Mutating a helical minibinder against Norphogenetic protein

A tyrosine on a loop was the landmark of the binding site on the target, Norphogenetic protein. Nearby ran a helix rich in alanine and glycine, whose small size leaves the backbone within reach of a partner. A 64-residue minibinder against this site was mutated in rounds, each starting from the best design so far, called the baseline. All structures and effects on binding were computed rather than measured, with each verdict resting on a prediction of the interface.

Target sequence: MIEKIWEGRAVACVASGPSLTPGDCETIESARLPTVAVNSSWKAARFCEVIYAGDLAWWDGYGSEIDIDAERWTCTRQAARKHAINHHPVYGAYNSGMRAIQFAVARGASSIVLLGYDCSLSNGIHWHGEHDKSKNPDAGKVAAWFGQFAVAAGEARSAGCRVMNCSRETALTCFERASLHDALVSCLGG

Starting binder sequence: NKEAAEALIAKFMAFNEEYAHLMTAREYTKVYRPYRRELVGLEGGDVAAVIAENEAQEAEDELQ

Structure prediction before any mutation:
Amino acid sequence: MIEKIWEGRAVACVASGPSLTPGDCETIESARLPTVAVNSSWKAARFCEVIYAGDLAWWDGYGSEIDIDAERWTCTRQAARKHAINHHPVYGAYNSGMRAIQFAVARGASSIVLLGYDCSLSNGIHWHGEHDKSKNPDAGKVAAWFGQFAVAAGEARSAGCRVMNCSRETALTCFERASLHDALVSCLGG
Amino acid sequence: NKEAAEALIAKFMAFNEEYAHLMTAREYTKVYRPYRRELVGLEGGDVAAVIAENEAQEAEDELQ
Repeated sequence: MIEKIWEGRAVACVASGPSLTPGDCETIESARLPTVAVNSSWKAARFCEVIYAGDLAWWDGYGSEIDIDAERWTCTRQAARKHAINHHPVYGAYNSGMRAIQFAVARGASSIVLLGYDCSLSNGIHWHGEHDKSKNPDAGKVAAWFGQFAVAAGEARSAGCRVMNCSRETALTCFERASLHDALVSCLGG
Repeated sequence: NKEAAEALIAKFMAFNEEYAHLMTAREYTKVYRPYRRELVGLEGGDVAAVIAENEAQEAEDELQ
């Protein structure tokens, strides 16, 4: 059960792509955006309201490291039960970055700013930082991620939610690109 | 076969660009799971493991 507590709000989703900087995080913190941190990105965005990780293995391995008072959310029932965290009941093949977007839309976000959503094929970029013990994803798995993000982009559009990818470097093409500054002017000024 | 796998990946990327934004998550999953299984088979990987993973995910999806 997802309450629409972010209606009318601009929301930040922060992942661990290499283009993410401390300055980006300071900017969204200063703007007071509700923030979803994907997987271990909470370490960079300690002010986040939500830590979202889909995989049971992530919670098993890293959940005990969390030392901030953020809501904990997952899309897998097993992780939710085992770790006594909130369950986001959404279906289908996923990655945690996609799920964070879907979660923000479910909470009624009017716009979403993405940071650290680099998803580059050229470097074998890990989608979620510390989960890199699973090795670099092959090209086939990364191709599936692009489709997953495209689905999320379509869902956001249907809900009237504007998603802007503010990652300085990104392989994703399904979201509008903007500098972080321009995105915040657009979302907060308008 | 490496060439066959690369061709499948390219075909799937083209499909994603044209259609994925028009699909629900459930619809996309029905395309994604066969693609993943076929790709692993072409790469000589553990197809039985992928089938088991797909079945577990389908069961999870049905339970919410």

In the starting model, the binder's first helix lay along the target helix from A139 to A150. Its second helix reached both that helix and the target loop bearing the tyrosine, Y91. Its third helix met the same loop and target R77.

Round 1 combined F to E at position 12 with Y to R at position 28, and the pair was predicted to be severely damaging. Binder F12 had rested on target A143 and A144, while binder Y28 had covered target G147, Q148 and V151 and hydrogen-bonded to the backbone of A144. The variant could not be placed reliably on the target. Charged side chains probably suited this largely nonpolar patch less well than aromatic rings, although neither mutation could be blamed individually.

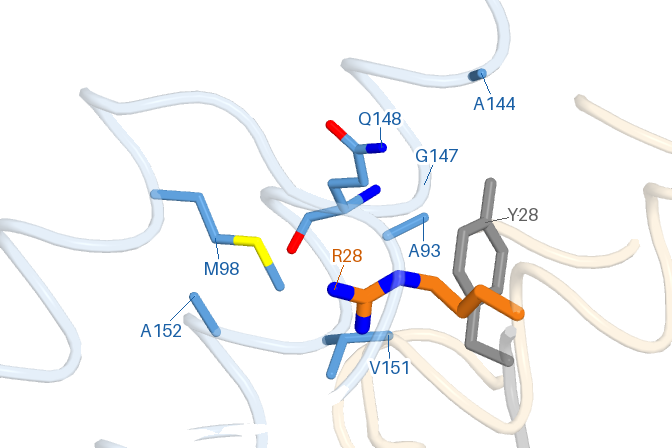
Y to R at position 28, overlaid on the earlier pose, with the old side chain in gray, the new one in orange and target residues including A144, G147, Q148 and V151 in blue. Here and below, any dashes link polar atoms that lie close in one sampled model; the description keeps to bonds found in a majority of the models.

In round 2, D to N at position 61 was predicted to be tolerated, with no real gain or loss. This third-helix residue stayed against target Y91 but gave up its hydrogen bond to the backbone of target G92, and binder T29 also lost contact with G92. Meanwhile, binder E58 gained a hydrogen bond to target Y91, and binder Q64 to the backbone of target V90. These changes seemed to cancel, and the baseline stood.

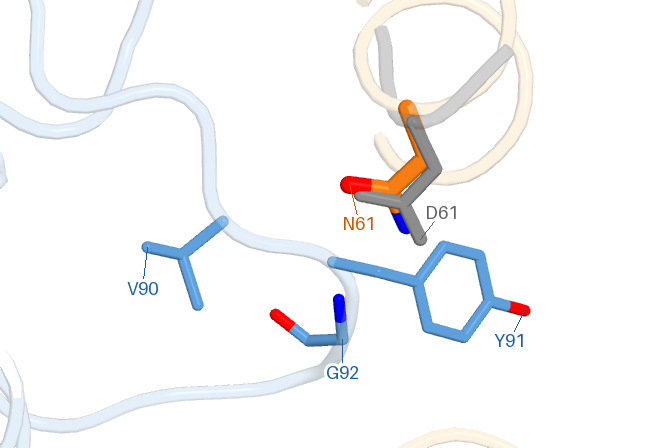
D to N at position 61, with target V90, Y91 and G92.

Round 3 tried H to I at position 21, and the modelled interface deteriorated sharply. The histidine, in the first helix, had leaned on target A150, whereas the isoleucine variant had no dependable bound arrangement. A branched aliphatic group may have been a poor substitute for a flat, polar ring, but so modest a contact did not explain the size of the loss.

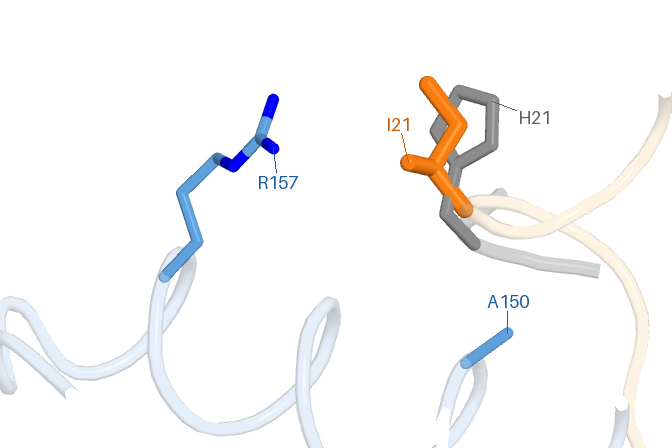
H to I at position 21, with target A150 and R157.

Round 4 paired A to M at position 25 with D to N at position 61, and the modelled interaction got stronger. In the second helix, binder A25 had only grazed target Y91, V151 and E155, but the longer methionine settled against target G92, M98 and V151. Binder N61 this time kept both the Y91 contact and the G92 hydrogen bond, and the changes elsewhere resembled those of round 2. Since the asparagine alone had been neutral, the likeliest source of the gain was methionine filling a nonpolar space that alanine left open. Both mutations entered the baseline.

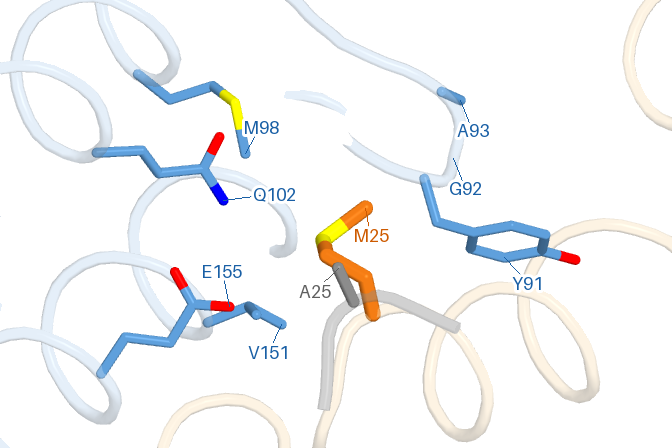
A to M at position 25, with target Y91, G92, M98, V151 and E155.

In round 5, R to W at position 26 together with R to Y at position 36 was predicted to destabilize the complex greatly. Both sat in the second helix, where binder R26 had lain against target Y91 and binder R36 had been near the similarly charged target K141. Any relief from that repulsion was apparently outweighed, perhaps by a bulky tryptophan crowding the target loop. With no trustworthy placement of the variant and no separate test of either mutation, the cause stayed open.

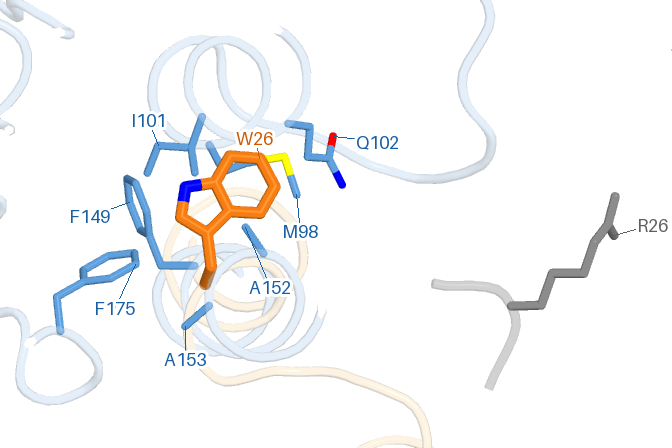
R to W at position 26, overlaid on the earlier pose, with target M98, I101, Q102, F149 and F175.

Round 6 made the mutation E to V at position 58, and the modelled interaction became far weaker. From the third helix, the glutamate had touched target Y91 and hydrogen-bonded to it. Valine is shorter, has no side-chain hydrogen-bonding group and is less comfortable in a helix. Any of these could have explained why the binder no longer had a well-defined position.

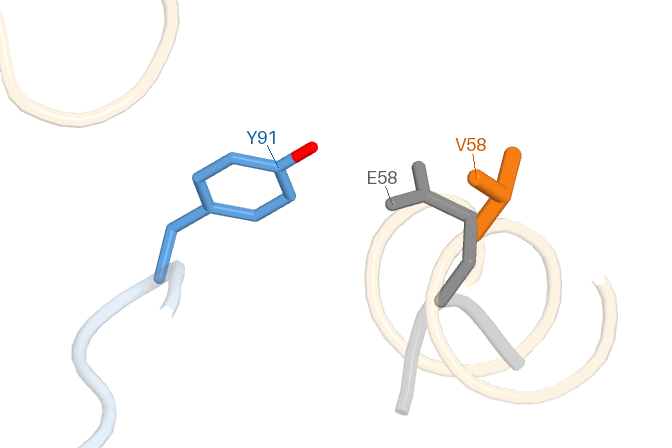
E to V at position 58, with target Y91.

Round 7, A to V at position 20, was predicted to be highly damaging. The alanine, in the first helix, had sat directly against target G147, and with valine no convincing complex emerged. Alanine facing glycine lets helices approach very closely, so even valine's extra methyl groups may have wedged them apart.

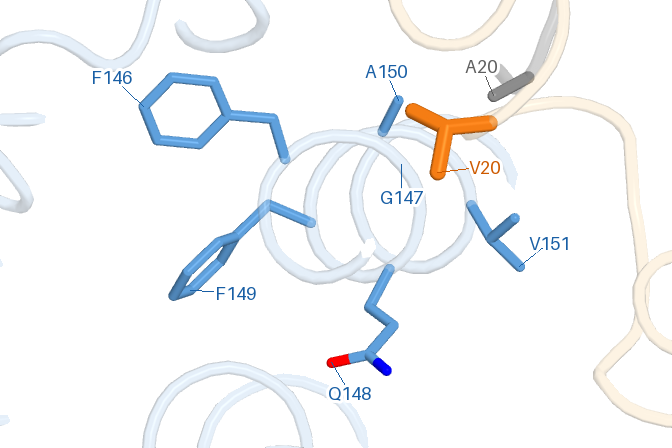
A to V at position 20, overlaid on the earlier pose, with target F146, G147, A150 and V151.

Round 8 introduced P to V at position 34, which was predicted to be advantageous. Neither residue made lasting contact with the target, so the effect was presumably indirect. Proline lacks the backbone NH needed for helical hydrogen bonding, and replacing it may have let the second helix sit better. In keeping with that, binder T29 now contacted target G92 and hydrogen-bonded to the backbone of target A93, while binder E43 was no longer close to the negative charge of target D138. The valine was carried forward.

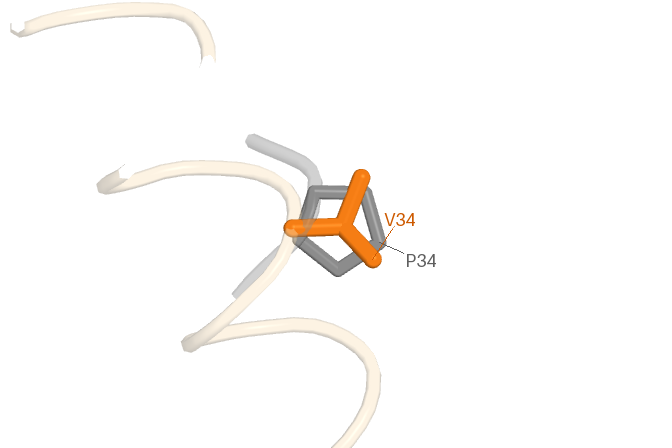
P to V at position 34, with no target residue near enough to be drawn.

Round 9 brought together T to S at position 29 and Y to L at position 35, and the modelled interface deteriorated badly. Binder T29 had fitted against target Y91 and G92 while bonding to the A93 backbone, and binder Y35 had rested on target G140 and bonded to its backbone. Serine keeps the hydroxyl but drops a methyl group, and leucine has neither ring nor hydroxyl. The variant's placement was uncertain, and either mutation, or both, could have loosened the second helix's hold.

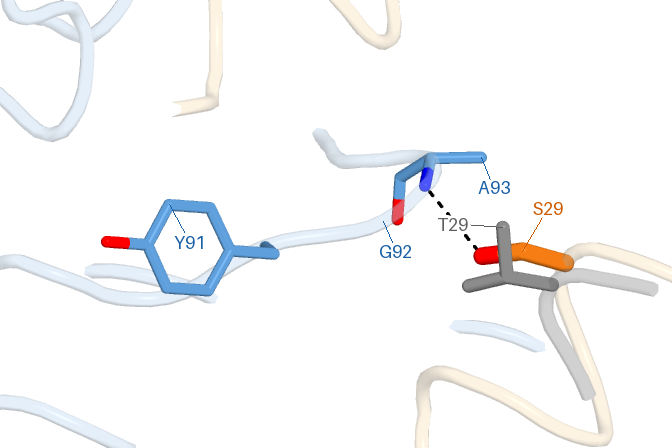
T to S at position 29, with target Y91, G92 and A93.

With E to M at position 58 in round 10, the modelled interaction got weaker. The glutamate's hydrogen bond and packing with target Y91 disappeared, and methionine found no consistent partner. The loss was smaller than with valine, possibly because methionine suits a helix better, though the baseline had also changed. Both results suggested that this position needed a polar group able to reach the tyrosine.

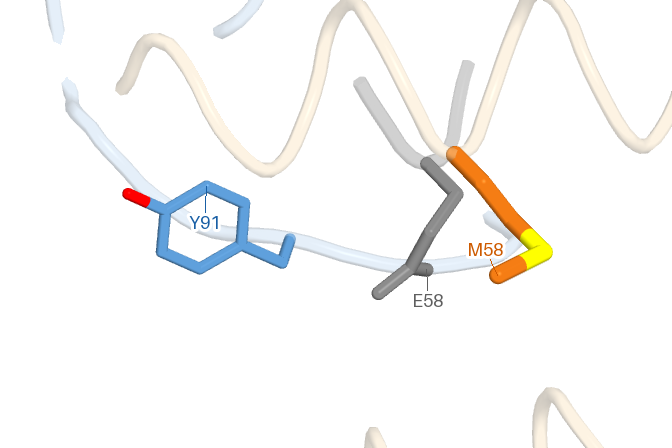
E to M at position 58, with target Y91.

Round 11 tested N to D at position 16, which was predicted to destabilize the complex severely. In the first helix, the asparagine had touched target G147 and hydrogen-bonded to the backbone of target A143. The aspartate variant could not be positioned with confidence. The side chains are nearly identical in shape, but only the amide can donate a hydrogen bond to a backbone carbonyl, so the mutation probably left an unpartnered charge in a tight space.

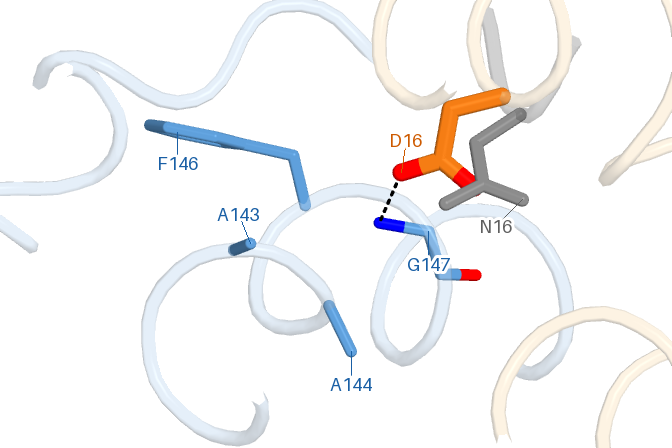
N to D at position 16, with target A143, A144, F146 and G147.

In round 12, Y to W at position 28 made the modelled interaction much stronger. Tryptophan kept the tyrosine's contacts with target G147, Q148 and V151, and it pressed against target A144 instead of hydrogen-bonding to its backbone. Elsewhere, binder Y35 lost its packing against target G140. The broader ring probably covered this shallow surface well enough to outweigh both losses, and W28 joined the baseline.

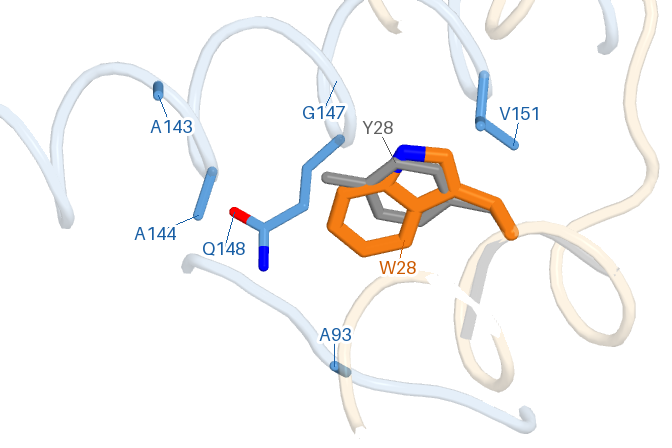
Y to W at position 28, with target A144, G147, Q148 and V151.

Round 13, L to E at position 63, left the modelled interaction essentially unchanged. Near the end of the third helix, leucine had only brushed target R77, and glutamate did the same. Opposite charges can attract, but no salt bridge formed here, and the baseline kept its leucine.

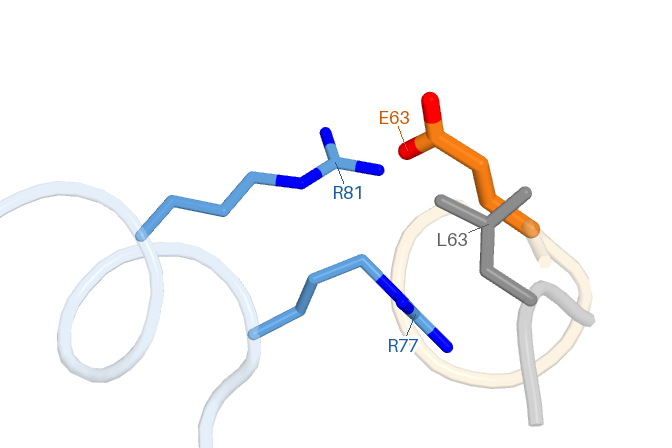
L to E at position 63, with target R77 and R81.

Round 14 combined A to D at position 20 with L to F at position 63, and the result was predicted to be very damaging. No reliable complex remained to inspect. Binder A20 had fitted against target G147, whereas binder L63 had hardly reached target R77. Rounds 7 and 13 made the larger, charged residue at position 20 the likelier cause, although the phenylalanine was never tested alone.

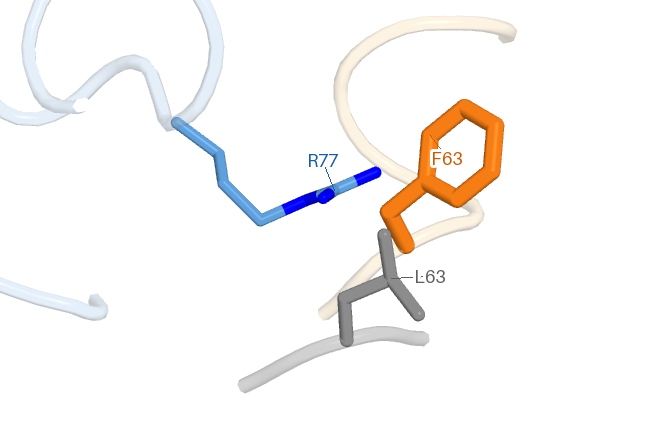
L to F at position 63, with target R77.

Round 15 made the mutation N to D at position 61, and the modelled interface improved. By then binder N61 contacted only target Y91. The restored aspartate also lay against target G92 and hydrogen-bonded to its backbone, and binder E60 gained a salt bridge with target R77. A carboxylate is a good acceptor for a backbone NH, which may have helped. Because the opposite exchange had been neutral in round 2, the preference seemed to depend on the surrounding design. The aspartate was kept.

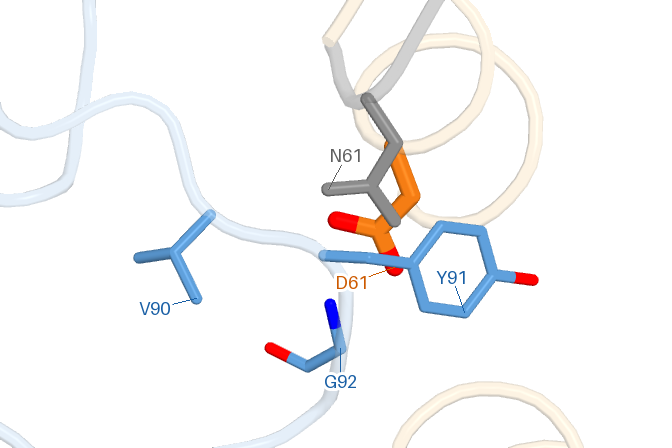
N to D at position 61, with target V90, Y91 and G92.

The design from round 15 was the best overall, with a confidently modelled interface and a predicted interaction far stronger than at the start. Its net mutations were A to M at position 25, Y to W at position 28 and P to V at position 34, all in the second helix.

Final binder sequence: NKEAAEALIAKFMAFNEEYAHLMTMREWTKVYRVYRRELVGLEGGDVAAVIAENEAQEAEDELQ

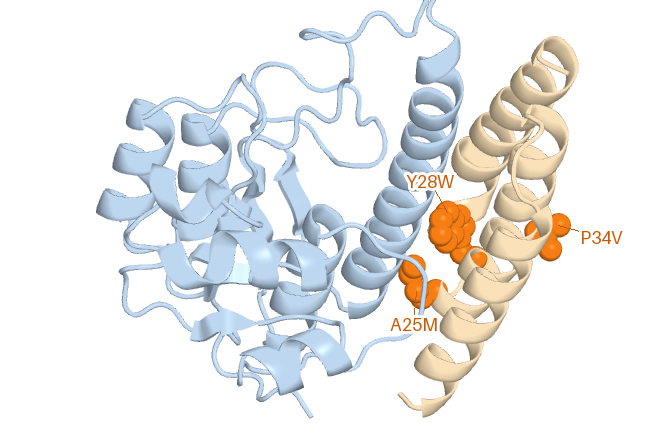
The final complex, with the target in pale blue, the binder in pale orange and the side chains that differ from the start as orange spheres.

Against the target helix, the predictions favored close nonpolar packing: a broad aromatic ring at binder position 28, a long hydrophobic side chain at 25 and a small alanine at 20. They also favored an amide at 16 for the target backbone, and histidine over isoleucine at 21 for reasons that remained unclear. Binder F12, R26, T29 and Y35 looked worth keeping, though each was mutated only as part of a pair, while I9, M13 and Y32 supplied packing that went untested.

Around target Y91 and G92, the predictions favored hydrogen-bond acceptors, with glutamate at binder position 58 and, in the final context, aspartate at 61. Position 63 accepted either leucine or glutamate. The features they argued against were extra bulk opposite target G147, new charges facing the alanine- and glycine-rich helix, nonpolar residues at binder position 58, and a proline at 34 within the binder's second helix.